Student: The target is a copper chaperone from Pseudomonadota, with this sequence: MYDFQVNDMTCGHCVATVEKAVKGVDPSAKVAIDLGSHAVKIESDKPAASFAKAIVDVGYTGELRG

The starting binder is: SPLEEKYYKKIAEKYANGKILEGVKLIEELYKKTKDPELKKELKIMKKDAKNHIKIVKKQSPEQRRRAHRNFAKAYAENSPEFKGLEKYLQ

Here is the predicted structure of the unmutated complex.
Amino acid sequence: MYDFQVNDMTCGHCVATVEKAVKGVDPSAKVAIDLGSHAVKIESDKPAASFAKAIVDVGYTGELRG
Amino acid sequence: SPLEEKYYKKIAEKYANGKILEGVKLIEELYKKTKDPELKKELKIMKKDAKNHIKIVKKQSPEQRRRAHRNFAKAYAENSPEFKGLEKYLQ
């Protein structure tokens, strides 16, 4: 499970954009996004770097946490 | 309607340029003109989003803030029912 901190998600529509980007990397990924904590948690076999790039490509900053 | 579309375009432009509260004021003006009950509900959400957005971008560099403002406007244009279809006007 990957845990990204995306502090520049500021609204529910921002969450929708990030979720779409993650699903674009792996449509079967399990994605949980908490706008209050800015956490994006991803269960996937794809590399974390792929998700980090997808988040950057839609304009957000994602920092992988442990 | 043409009136609503004109307002939503202006609001998106305000958001993209970091004038978040001016955008909220335009929504308030549109609500007063139309009395649309869906807009009243959306206004409450937009005020909360604006407050949260402003709090977050205060901690960012100038470049990060510019990107965040455009992302905020773009997210509304792409995902909000009232703003849907306006992303093409945001560049």

Tutor: The structures and binding effects here are all computed, and would need confirming by experiment.

Student: The first mutant is I56V, in the binder's third helix, where Ile56 rests against the target's Thr10 and His38. Is that favourable or unfavourable for binding?

Tutor: Neither; it is predicted to be about neutral. Val56 keeps the Thr10 contact but, being a carbon shorter, no longer reaches His38, which suggests that contact contributes little. The start remains the running best.

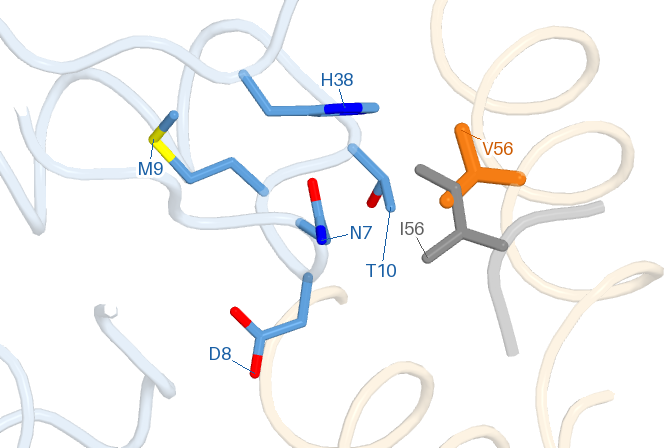
I56V is shown with the old side chain in gray, the new one in orange, and target residues, including Thr10 and His38, in blue. In every panel, a dashed line is a polar contact in that particular model; the discussion ignores those that don't recur across predictions.

Student: In helix 4, binder Asn71 hydrogen-bonds to the target's Gly59 backbone and lies against Gly59 and Tyr60. Binder Ser80, in a loop, touches target His13. Does N71L+S80H raise binding?

Tutor: It doesn't; it lowers predicted binding. No reliable bound pose emerges. Leucine cannot make asparagine's side-chain hydrogen bond, and histidine may crowd His13, so either swap could be responsible.

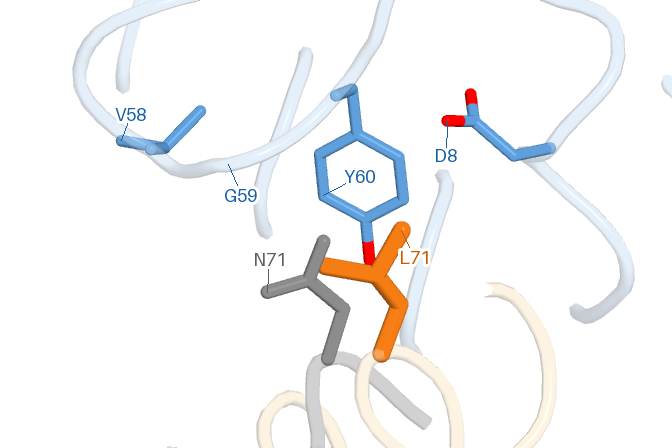
N71L is shown beside target Asp8, Val58, Gly59 and Tyr60.

Student: Binder His53, in helix 3, both touches and hydrogen-bonds to target Thr10. How does H53S affect the bound state?

Tutor: The modelled bound state is destabilised. The mutant's placement is uncertain, but serine is probably too short to reproduce the ring's packing or reach the same hydrogen-bond partner.

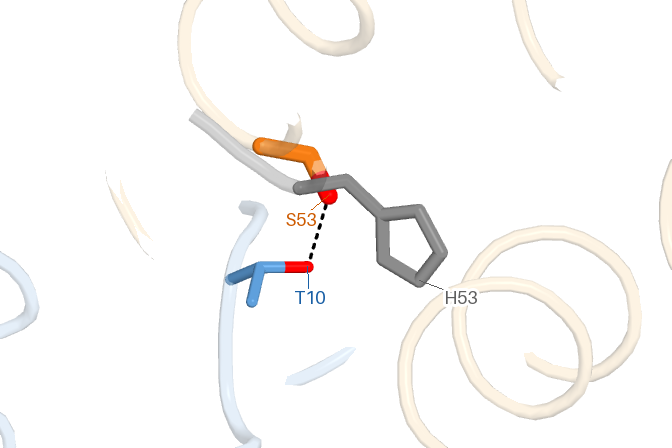
H53S is shown with target Thr10.

Student: Ala75, on the binder's fourth helix, sits against target His13 and Cys14. Does A75K weaken binding?

Tutor: Yes, predicted binding falls sharply. There is no dependable pose to inspect, though a long, charged lysine plausibly cannot fit where a methyl group meets the target's helix.

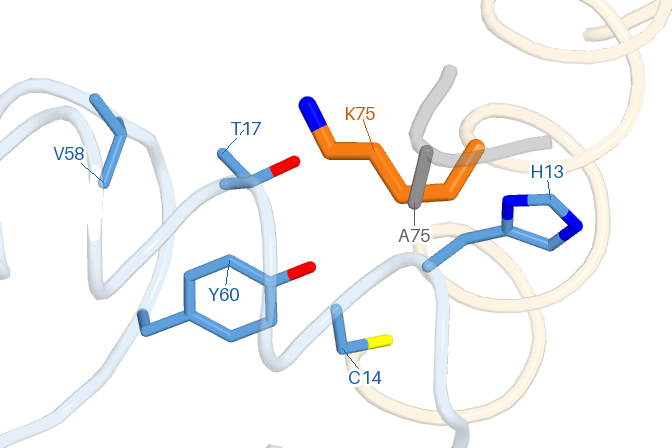
A75K is shown among target His13, Cys14, Thr17, Val58 and Tyr60.

Student: On that same binder helix, Phe72 contacts target Cys11 and Tyr76 contacts target His13. Is F72W+Y76F likely to gain or lose affinity?

Tutor: It is predicted to lose affinity, and its contacts are unresolved. Tryptophan may be too bulky beside Cys11, or the tyrosine hydroxyl may matter; the pair doesn't separate those possibilities.

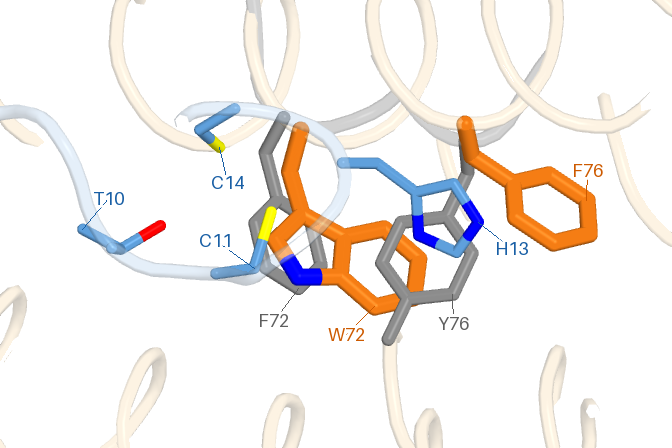
F72W+Y76F is shown with target Thr10, Cys11, His13 and Cys14.

Student: Binder Asp49, in helix 3, touches target Cys11. Binder Asn79, in helix 4, touches the target's His13 and Ala16, and hydrogen-bonds to its His13 backbone, Thr17 and Lys20. Is D49H+N79Q favourable or unfavourable?

Tutor: Strongly unfavourable in the prediction, with no trustworthy pose. Both swaps enlarge an interface side chain and one removes a negative charge, so they may disturb the fit at two places.

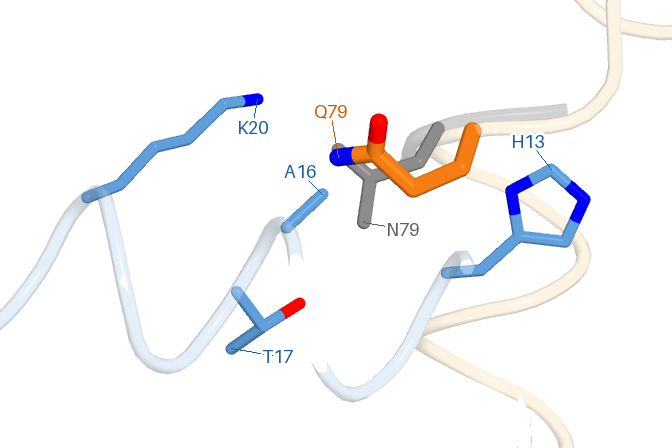
N79Q is shown with the mutant laid onto the earlier design's pose, near target His13, Ala16, Thr17 and Lys20.

Student: A75H+Y76L replaces the binder alanine that meets target His13 and Cys14, and the neighbouring tyrosine that meets His13. Does it raise binding?

Tutor: It doesn't; computed binding drops. How this mutant would sit is unclear. Histidine, like lysine, may overfill position 75, while leucine gives up an aromatic ring. Neither can be blamed alone.

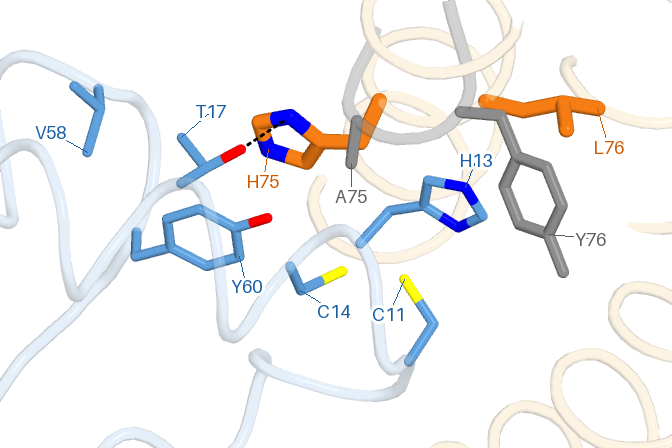
A75H+Y76L is shown with nearby target residues, including Cys11, His13 and Cys14.

Student: What about N79Q alone, changing the binder asparagine that bonds to target His13, Thr17 and Lys20? How would you characterise its impact?

Tutor: The bound state is predicted to be destabilised. The geometry is uncertain, but glutamine's extra methylene probably moves the amide out of register with its partners. The loss is smaller than for D49H+N79Q, implying that D49H adds harm in that pair.

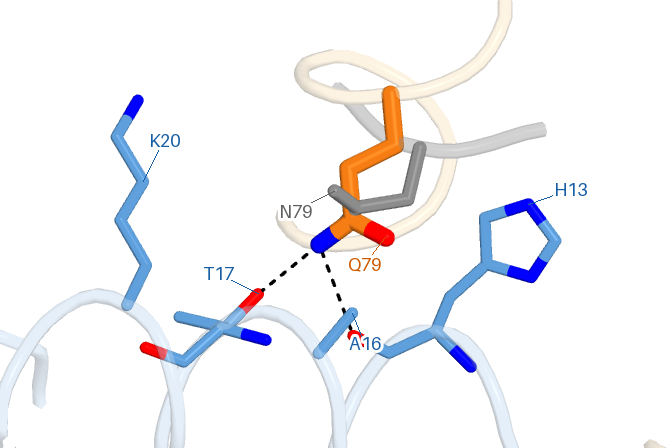
N79Q is shown beside target His13, Ala16, Thr17 and Lys20.

Student: Binder Ile27, in helix 2, makes no consistent contact with the target. Does I27A weaken binding?

Tutor: No, it strengthens predicted binding, and this mutant becomes the running best. Ala27 makes no consistent contact either, but binder Glu78 gains a hydrogen bond to target Thr17. A smaller side chain might let the helices settle differently, though the contacts don't establish that link.

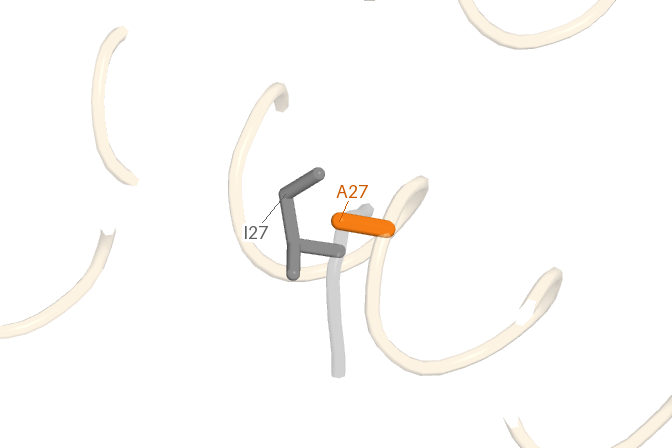
I27A is shown, with no target residue close enough to draw.

Student: Binder Lys41, in helix 3, also lacks a steady partner on the target. Would adding K41E gain or lose affinity?

Tutor: Likely neither; predicted affinity holds. Glu41 finds no steady partner either, which may be why reversing the charge matters so little. The swap isn't carried forward.

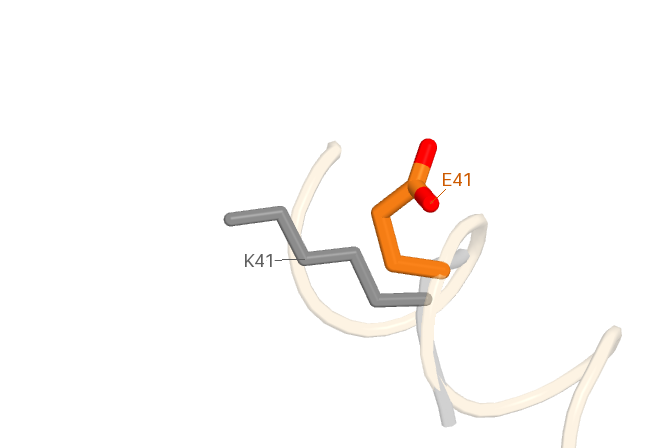
K41E is shown, with the target too distant to appear.

Student: Binder Tyr76 leans on target His13, while binder Asn79 engages target His13, Ala16, Thr17 and Lys20. Is Y76H+N79H favourable or unfavourable?

Tutor: It is computed to be unfavourable against the running best, and no convincing bound arrangement appears. Histidine offers less surface than tyrosine and arranges its hydrogen-bonding atoms differently from asparagine. Either change could loosen the fit along the target's helix.

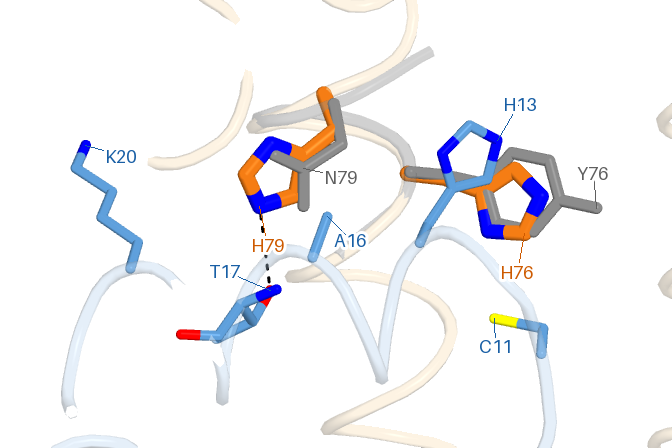
Y76H+N79H is shown with target Cys11, His13, Ala16, Thr17 and Lys20.

Student: Gln60, in a binder loop, only grazes target Asp8. Does Q60M raise binding?

Tutor: It does, by a large predicted margin. Met60 settles against Asp8. Methionine is flexible and nonpolar, so the gain probably reflects closer packing against this target loop, as it cannot pair with the aspartate's charge. Q60M joins I27A in the running best.

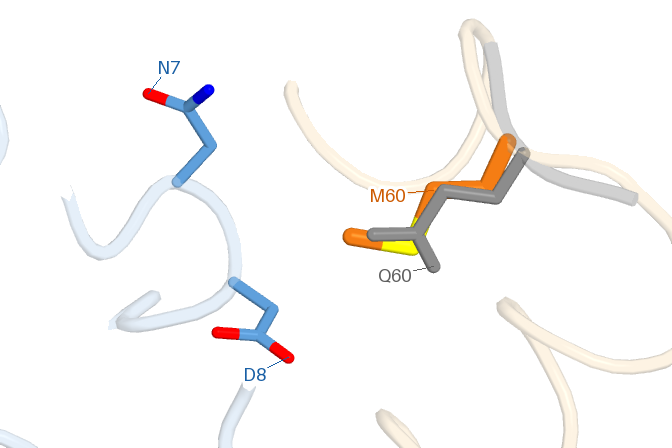
Q60M is shown beside target Asn7 and Asp8.

Student: In that design, binder Ile56 touches target Thr10, and binder Phe72 touches target Cys11. What does I56V+F72I do to the bound state?

Tutor: The modelled bound state is stabilised, and both swaps enter the running best. Val56 keeps Thr10, while Ile72 meets both Cys11 and Cys14 of the target. Binder Glu42 also gains a hydrogen bond to target His13, and binder Asp49 gains one to the target's Gly12 backbone. A compact, branched side chain may fit the cysteines better than a flat ring. I56V's earlier neutrality points toward F72I, but it comes from a different background, so the credit remains uncertain.

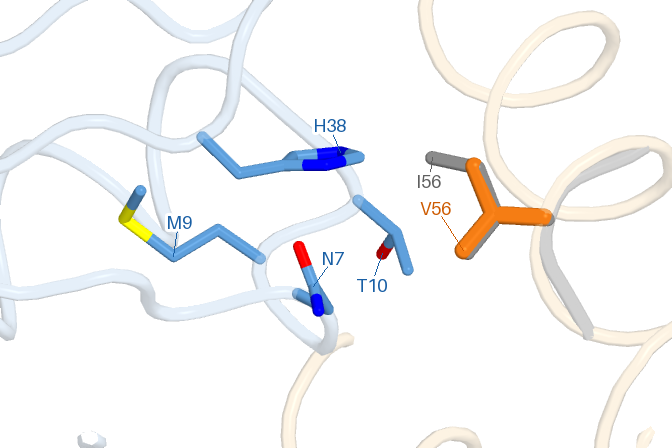
I56V is shown near target Asn7, Met9, Thr10 and His38.

Student: Binder Lys19 lies in a loop without a regular target contact, and binder Ile72 sits against those two cysteines. Does K19E+I72A weaken binding?

Tutor: Yes, it is predicted to. Glu19 has no regular contact either, and Ala72 only brushes target Thr10, Cys11 and Cys14. Lost packing at position 72 is the likelier cause, although the charge reversal could contribute.

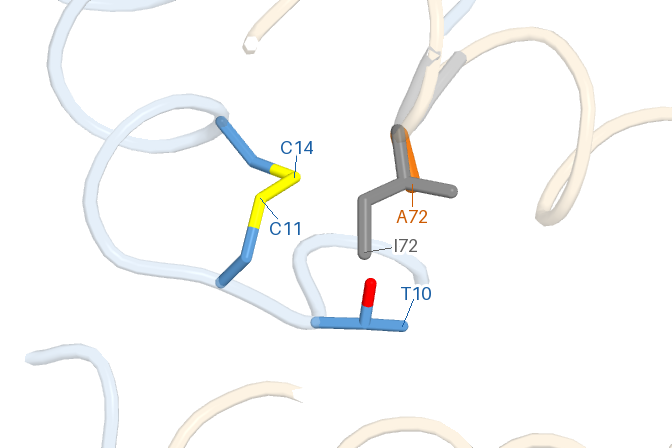
I72A is shown with target Thr10, Cys11 and Cys14.

Student: Binder His53 still lies against target Thr10 and hydrogen-bonds to it. Is H53K likely to gain or lose affinity?

Tutor: It is expected to lose a great deal. Lys53 has no lasting hold on the target. Binder Met60 also loses target Asp8, and binder Ile72 loses target Cys14. Since serine fares poorly here too, histidine's combination of a rigid ring and a hydrogen bond probably helps seat the wider interface.

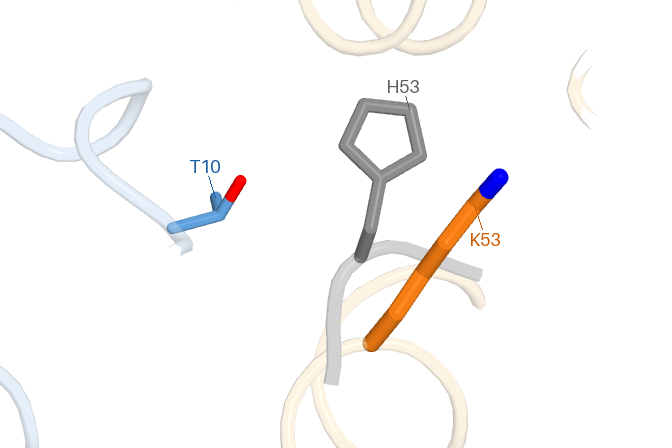
H53K is shown beside target Thr10.

Student: Binder Tyr76 rests on target His13. Is Y76L by itself favourable or unfavourable?

Tutor: Very unfavourable, according to the prediction. Leu76 scarcely reaches His13, and binder Ser80 loses its contact with that residue too. Tyrosine's broad ring probably supports the histidine in a way the shorter leucine cannot.

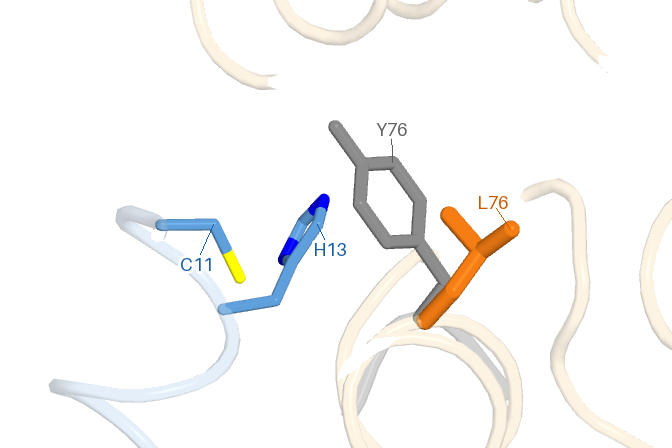
Y76L is shown with target Cys11 and His13.

Student: Glu5, in the binder's first helix, has no persistent target contact. Does E5D raise binding?

Tutor: It doesn't; predicted binding is essentially flat. Asp5 keeps the charge and likewise has no persistent contact, so the interface probably feels little difference. The running best is unchanged.

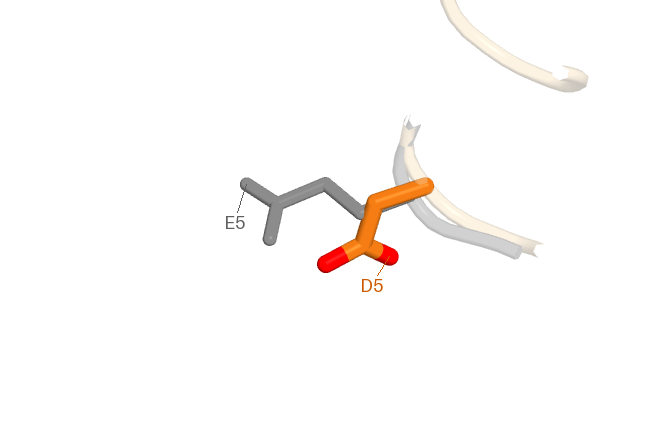
E5D is shown, with no target residue within drawing range.

Student: Which design comes out best overall?

Tutor: The one carrying I27A+I56V+Q60M+F72I. Its predicted binding is far better than the start's, and its interface is modelled with confidence. Its sequence is: SPLEEKYYKKIAEKYANGKILEGVKLAEELYKKTKDPELKKELKIMKKDAKNHIKVVKKMSPEQRRRAHRNIAKAYAENSPEFKGLEKYLQ

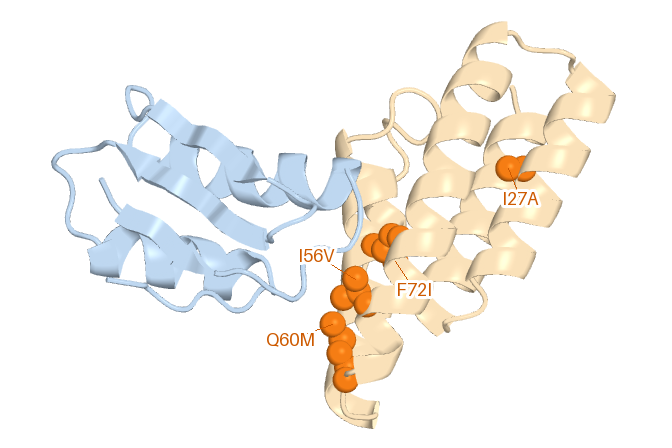
The whole final complex is shown with the target in pale blue, the binder in pale orange, and side chains that differ from the start as orange spheres.

Student: What does this target want from a binder?

Tutor: The predictions favour two binder helices fitted closely around the target's stretch from Thr10 to Lys20. On helix 3, they favour histidine at 53 for packing and hydrogen bonding to target Thr10, with valine or isoleucine at 56 alongside. Binder Asn52 and Asp49 bond to the target's backbone at Thr10 and Gly12, and binder Glu42 reaches target His13. In the following binder loop, methionine at 60 is preferred to glutamine against target Asp8.

On helix 4, size and shape seem decisive. The best model has a medium, branched hydrophobic residue at 72 against the target's cysteines, a small alanine at 75, and tyrosine at 76 against target His13. Binder Asn79 supplies a short amide for target His13, Thr17 and Lys20. Around these, binder Asn71 bonds to the target's Gly59 backbone, binder Glu78 to target Thr17, and binder Ser80 touches target His13. Away from the interface, alanine is favoured at binder position 27, for reasons that remain unclear.

The predictions argue against serine or lysine at binder position 53, lysine at 75, leucine at 76, and even the modest lengthening to glutamine at 79. Paired swaps also suggest caution with histidine at 49, 75, 76, 79 or 80, leucine at 71, and very large or very small side chains at 72.